Designing a minibinder against a Puccinia striiformis protein

A tryptophan at the start of a helix is the most distinctive residue of this largely helical site. The target was an integrase SAM-like N-terminal domain-containing protein from the rust fungus Puccinia striiformis, possibly just one domain of it.

Target sequence: MDTKKIQHFIHNGSTNQTLAPPDLRVLDGWKWSTLLGYNTAVKKFEDFKRSTGVTHYKLPITPKDVYSFVTWAGRGVGDEGTTKINATSLKNYLFAIKAWHTFHNALYPYQTERRVKLMLKASGRHDATIPKRPEKAPVLIADLADLF

Starting binder, a helical minibinder of 64 residues: SVREYFAGLSDEELFEVLYEIEFEAKGAARRSRSRAARRRYRRIARLARAEQDQLARRIDERSQ

In silico complex, binder last:
Amino acid sequence: MDTKKIQHFIHNGSTNQTLAPPDLRVLDGWKWSTLLGYNTAVKKFEDFKRSTGVTHYKLPITPKDVYSFVTWAGRGVGDEGTTKINATSLKNYLFAIKAWHTFHNALYPYQTERRVKLMLKASGRHDATIPKRPEKAPVLIADLADLF
Amino acid sequence: SVREYFAGLSDEELFEVLYEIEFEAKGAARRSRSRAARRRYRRIARLARAEQDQLARRIDERSQ
């Protein structure tokens, strides 16, 4: 396992962290491809924090961080851009952020979950009106079947 | 191939794109009313996941 490839996940928020033997045992509980996916989701969250001008923070993230991230990444009224992600994707990114808290033995703000559920439902309604494209892909998802 | 279509991306960048494709496709499947459309989107999600697993192995091997 090359931990350099998952540094976003290994950082405690924005803080560099030295791994002890127990930390390595926790990482071994996940598949490597799962850790790469979690690292991708944490990187997206760090992009959010950078967009707000915050570059120094620790886990756990706050309830405000959760709501702001969901608003920033998901779709709302009048959102027409293709850089937002659908509600299913956002739900999985939040799952990865929870795993990030587990790794660092930090208490994710689970009290946000009822409001987040409503926010994801609202975001999901807007997803149906937008062509389905990945953030970094110029093609519609329906067109990708022939590439595989 | 998906790798040829995205040839300008690093392995790590391609992994990130496929991660997004998998979950966007899963979301599309949930909203589809047609059995054929749901099956097509689920197939795209499975194939994107399989490619992620292959890329993860390649990224690990390249680091050694």

All structures and outcomes here were computed from models of the interface, and none was measured. Each design was made from the best so far, the working design, and compared with it.

The first swap, K26W, lowered predicted affinity. The binder's Lys26, in helix 2, only grazed the target's Thr88, and tryptophan did no more. The swap probably traded a soluble side chain for a large ring with nowhere to bury itself.

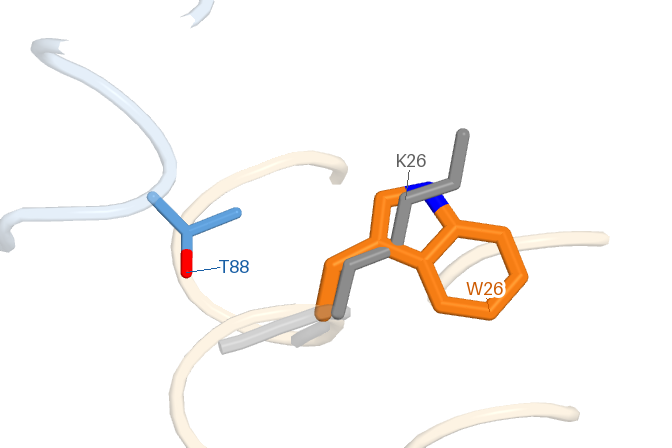
K26W beside the target's Thr88, with the old side chain gray, the new one orange and target residues blue. Only one of the repeated predictions is pictured each time, with dashes for its possible hydrogen bonds; the text counts only contacts that most of the models share.

According to the model, Y5F sharply decreased binding. The binder's Tyr5, in helix 1, had rested against the target's Val139 and Leu147. With phenylalanine, the complex could not be placed reliably. Only a hydroxyl was removed, and the contacts did not explain so large an effect.

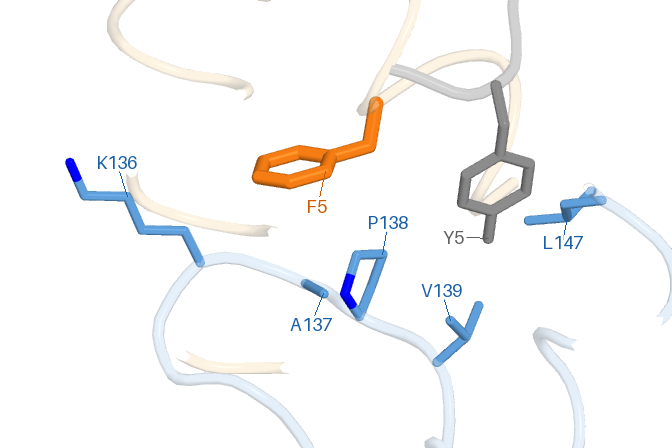
Y5F laid onto the earlier pose, near the target's Val139 and Leu147.

The predicted outcome of F23L+D60Q was an improvement. In helix 2, the binder's Phe23 had lain against the target's Ser89 and Asn92. Leucine kept both, reached Tyr93 and added a backbone hydrogen bond to Ser89. In helix 3, Gln60 leaned on the target's Trp32 as aspartate had, while the binder's Arg31 lost its salt bridge to the target's Asp127. Leucine may have fitted more snugly, but neither swap could be credited alone. Both entered the working design.

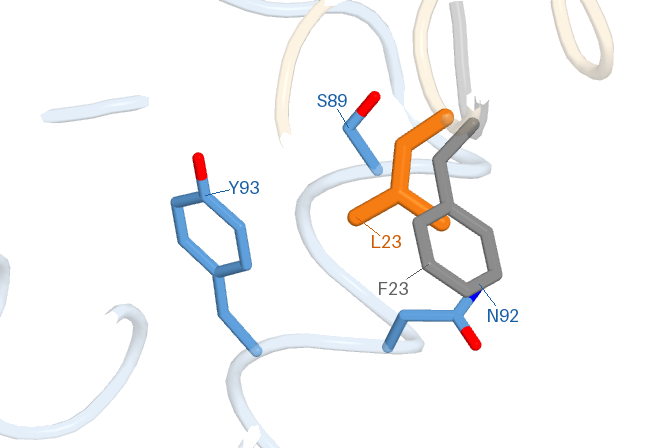
F23L with the target's Ser89, Asn92 and Tyr93.

For Y5N+F6I, the computed verdict was unfavorable. Asn5 gave up the tyrosine's contact with the target's Leu147, and Ile6 merely brushed the target's Ile141, where phenylalanine had had no steady partner. The pose shifted, the binder's Val2 lost its backbone hydrogen bond to Leu147, and both Val2 and Leu18 left the target's Phe148. Helix 1 seemed to have lost its footing, though either swap could have been responsible.

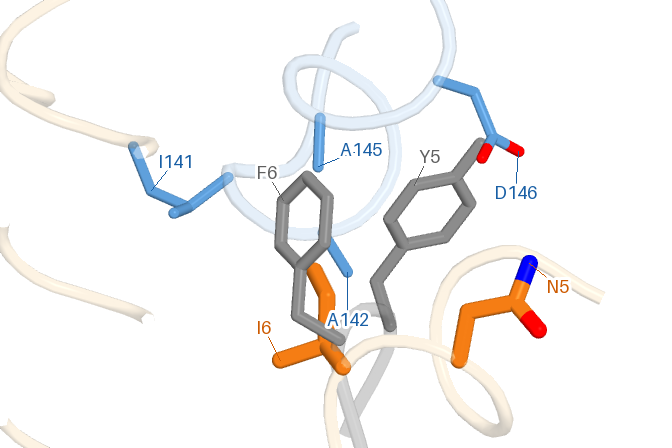
Y5N+F6I near the target's Ile141, Ala142 and Ala145, with the old binder laid onto the new pose.

In terms of modelled binding, E20I was a large step backward. The binder's Glu20, in helix 2, had just reached the target's Tyr93. Isoleucine lay against the target's Glu135 instead, and the binder's Arg49 lost a hydrogen bond to the target's Ser33. A greasy side chain beside a carboxylate was plausibly a poor match.

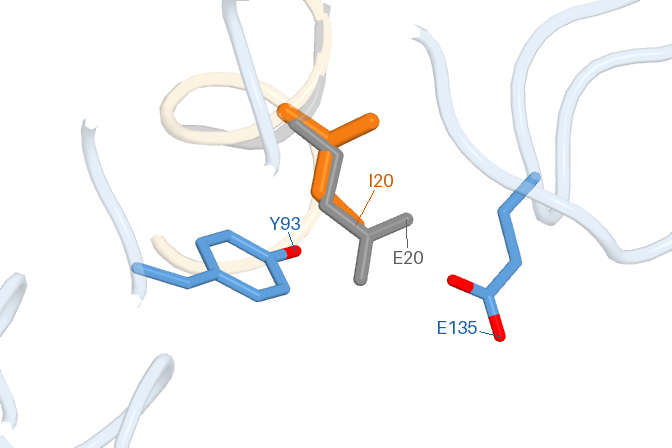
E20I with the target's Tyr93 and Glu135.

With I59W, predicted affinity fell far below that of the working design. The binder's Ile59, in helix 3, had sat against the target's Lys5. Tryptophan kept that contact and added Leu36, but the binder's Glu12 stopped nestling against Lys5 and its Leu18 left Phe148. Despite some new contacts from helix 2, the bulky ring may have disturbed the overall seating.

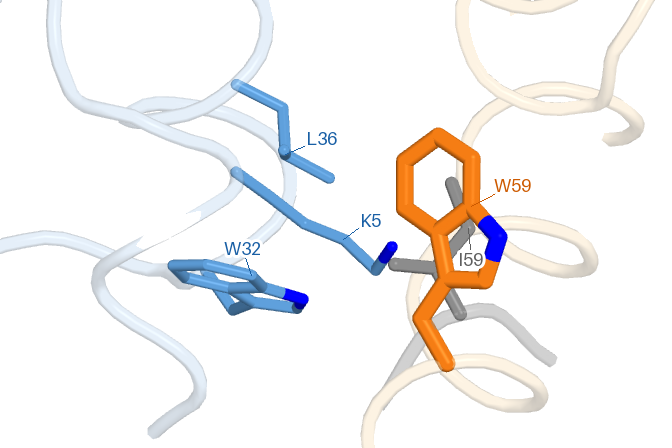
I59W with the target's Lys5, Trp32 and Leu36.

The model indicated that D53E increased binding. The binder's Asp53, in helix 3, had hydrogen-bonded to the target's Ser33. Glutamate, one carbon longer, kept that bond and formed a salt bridge with the target's Lys31, while the binder's Val2, Leu18 and Glu24 each lost a contact. The bridge was an appealing explanation, but one swap could not establish it. Glu53 was carried forward.

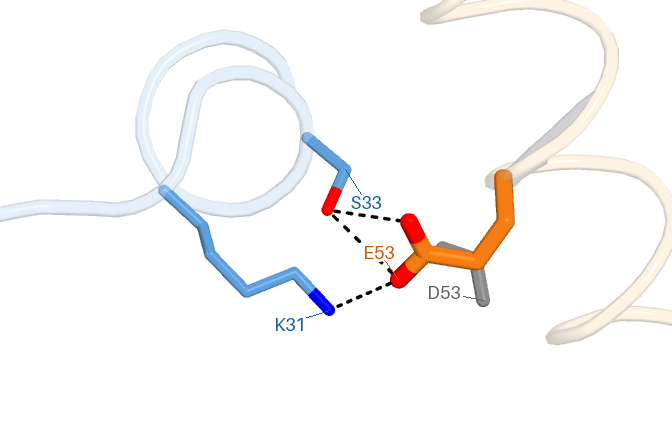
D53E with the target's Lys31 and Ser33.

E53R brought essentially no change in predicted binding. Arginine lost both the bridge to Lys31 and the bond to Ser33, while the binder's Val2 regained its backbone bond and its Phe6 and Val17 touched the target's Ala137 and Lys136. Those gains may have compensated, but the bridge was evidently dispensable. The working design kept glutamate.

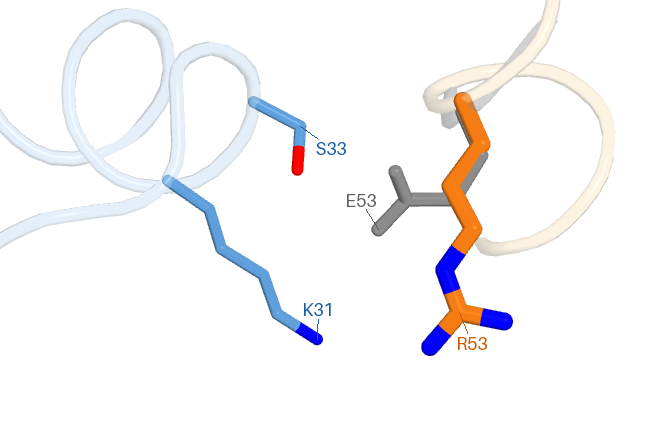
E53R with the target's Lys31 and Ser33.

The modelled verdict on L23D was unfavorable. Aspartate stayed against the target's Ser89 and Asn92, even hydrogen-bonding to Asn92, but lost leucine's contact with Tyr93. The new bond probably did not repay the cost of pressing a charge into the interface.

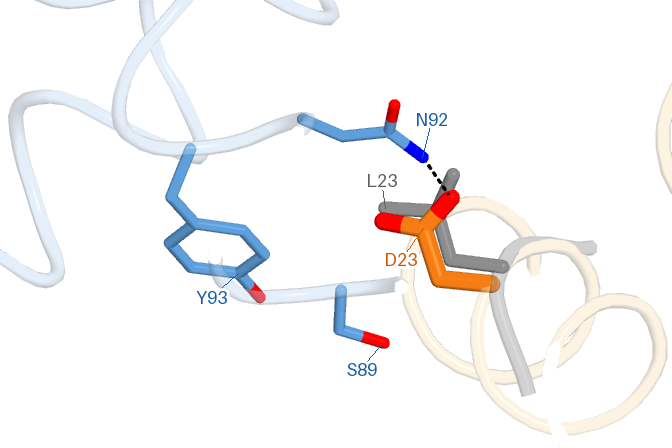
L23D with the target's Ser89, Asn92 and Tyr93.

In predicted binding, E24Q was neither a clear gain nor a clear loss. The binder's Glu24, in helix 2, had hydrogen-bonded to the target's Asn86, whereas glutamine only skimmed Asn86 and Ser89. The pose shifted and the binder's Arg49 recovered its bond to Ser33, perhaps offsetting the loss. Glutamate stayed.

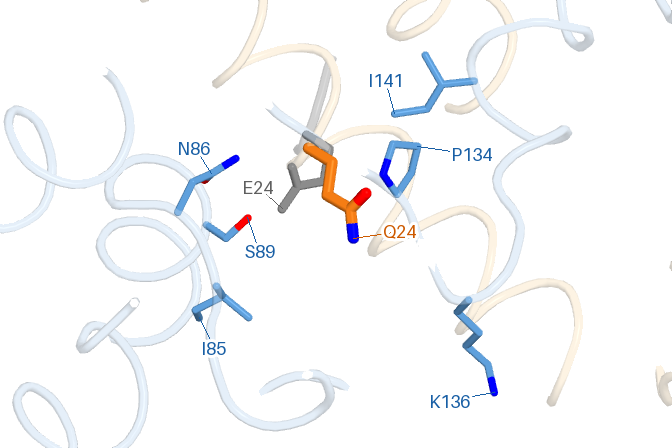
E24Q with the target's Ile85, Asn86, Ser89 and Ile141.

R30L raised predicted affinity. The binder's Arg30, in helix 2, had lain against the target's Thr88 and hydrogen-bonded to it, while leucine hardly reached it. Elsewhere, the binder's Val2 regained its backbone bond to Leu147, and Phe6 and Val17 met Ala137 and Lys136. The benefit may have been indirect, although the same contacts had appeared with E53R for no net gain. Leu30 joined the working design.

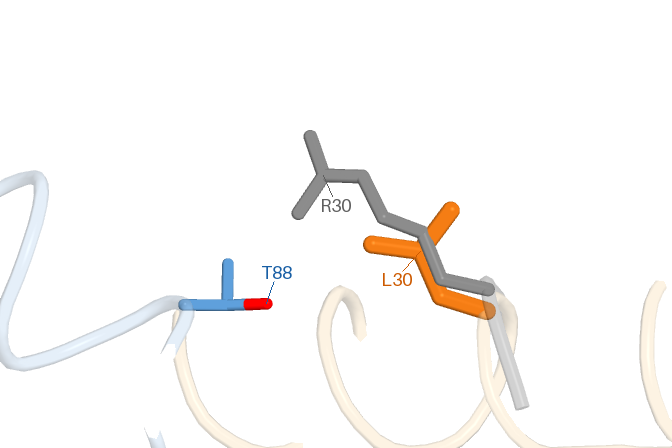
R30L beside the target's Thr88.

According to the model, L23I greatly decreased binding. Isoleucine held the target's Ser89 and Asn92 but missed Tyr93. Along the same helix, the binder's Val17 and Ile21 left the target's Lys136 and Pro134, and Glu24 lost a backbone bond to Asn86. Isoleucine branches closer to the backbone than leucine, so shape probably mattered as well as hydrophobicity. Of the residues tried here, only leucine reached Tyr93.

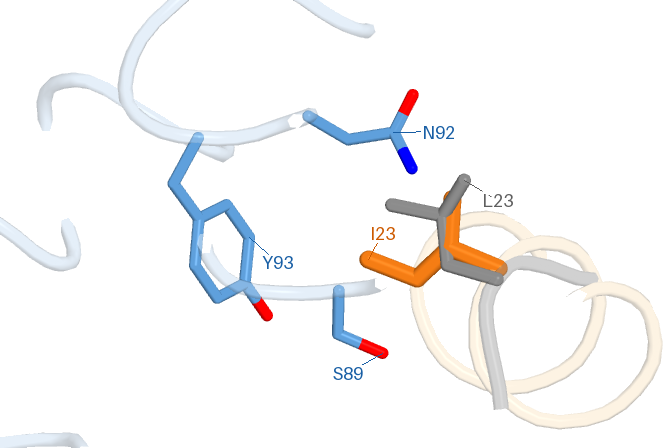
L23I with the target's Ser89, Asn92 and Tyr93.

The computed outcome of I59E was a loss. Glutamate kept isoleucine's contact with the target's Lys5 and added Trp32, but came close to the like-charged Asp2. The binder's Ser63 let go of Asp2, and its Ala56 lost a backbone bond to Trp32. Taken with I59W, this suggested a position suited to a moderately sized, uncharged side chain.

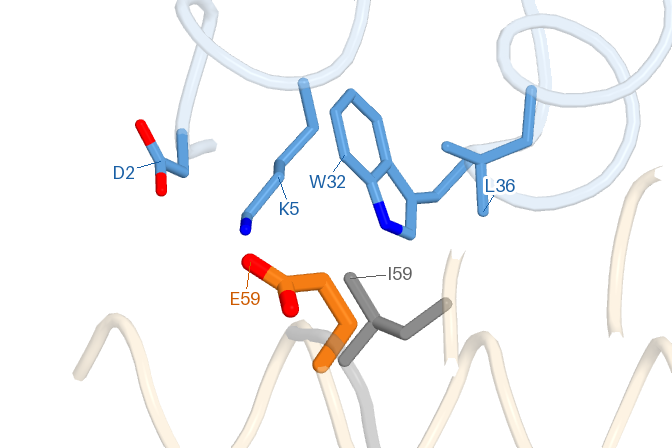
I59E with the target's Asp2, Lys5, Trp32 and Leu36.

For E13R, the predicted verdict was neutral. The binder's Glu13, in helix 2, had made only glancing contact with the target's Lys136. Arginine put a positive charge near both Lys43 and Lys136 without evident cost, perhaps because these flexible side chains could avoid one another. The swap was not kept.

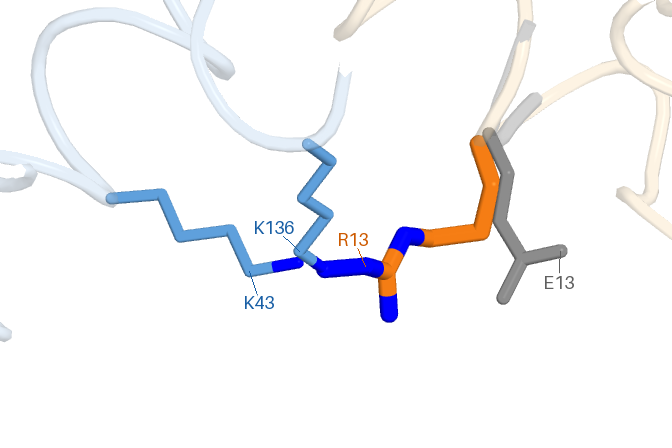
E13R with the target's Lys43 and Lys136.

In terms of modelled binding, A56L was a major step backward. The binder's Ala56, in helix 3, had fitted against the target's Ser33 and made a backbone hydrogen bond to Trp32. Leucine yielded no trustworthy pose, most likely because so close an approach left room for little more than a methyl group.

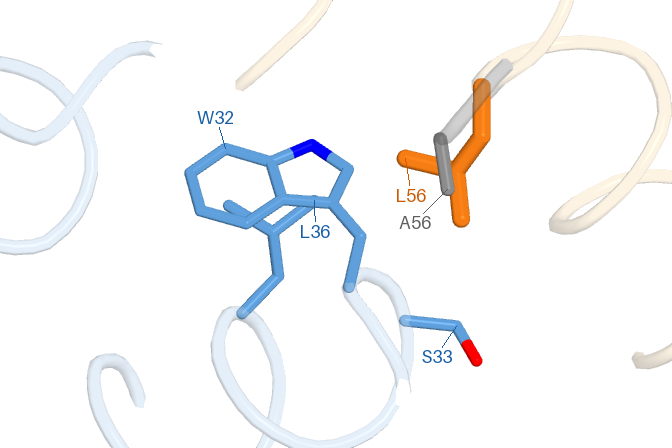
A56L with the target's Trp32, Ser33 and Leu36.

With R31V, predicted affinity improved. The binder's Arg31, in helix 2, had rested on the target's Asp127 and Ala128, its salt bridge having gone earlier. Valine kept both contacts, so they did not explain the gain, though a compact side chain may cost less to immobilize than a long, charged one. The swap was kept.

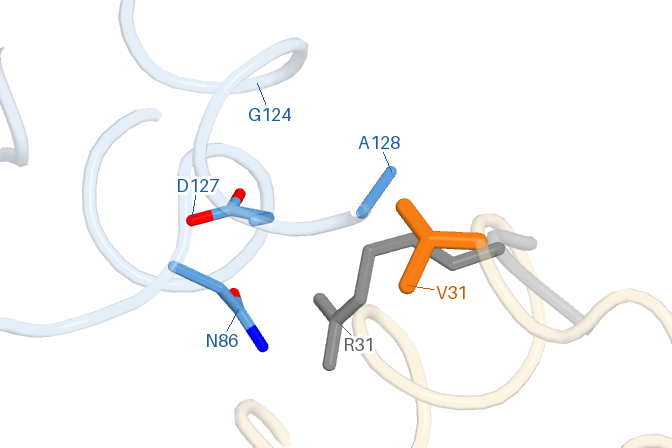
R31V with the target's Asn86, Gly124, Asp127 and Ala128.

That made the best design overall, carrying F23L+R30L+R31V+D53E+D60Q. It had a confidently modelled interface and was predicted to bind far better than the start.

Final sequence: SVREYFAGLSDEELFEVLYEIELEAKGAALVSRSRAARRRYRRIARLARAEQEQLARRIQERSQ

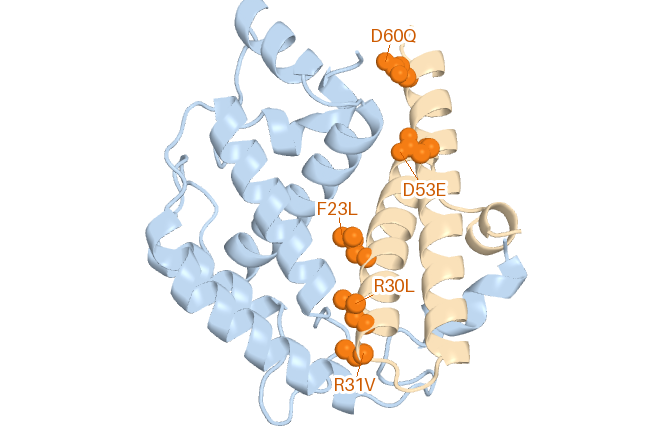
The final complex, with the target pale blue, the binder pale orange and side chains that differ from the start as orange spheres.

The predictions favored a binder with leucine at position 23, against the target's Ser89, Asn92 and Tyr93, and tiny Ala56 and aliphatic Ile59 facing the target's Trp32, Ser33 and Lys5. They also favored keeping the binder's Tyr5 on Leu147, and nonpolar residues over arginine at positions 30 and 31. The binder's Phe15, Tyr19, Ile21, Tyr41, Ile44 and Leu47 supplied further packing, and its Glu12 and Glu16 paired with the target's Lys5 and Lys43, though none of these was varied. Binder positions 13, 24 and 53 tolerated the charge changes tried. The models argued against extra bulk at 56 or 59, an acid at 23 or 59, isoleucine at 20 or 23, tryptophan at 26, and even so modest a change as phenylalanine at 5.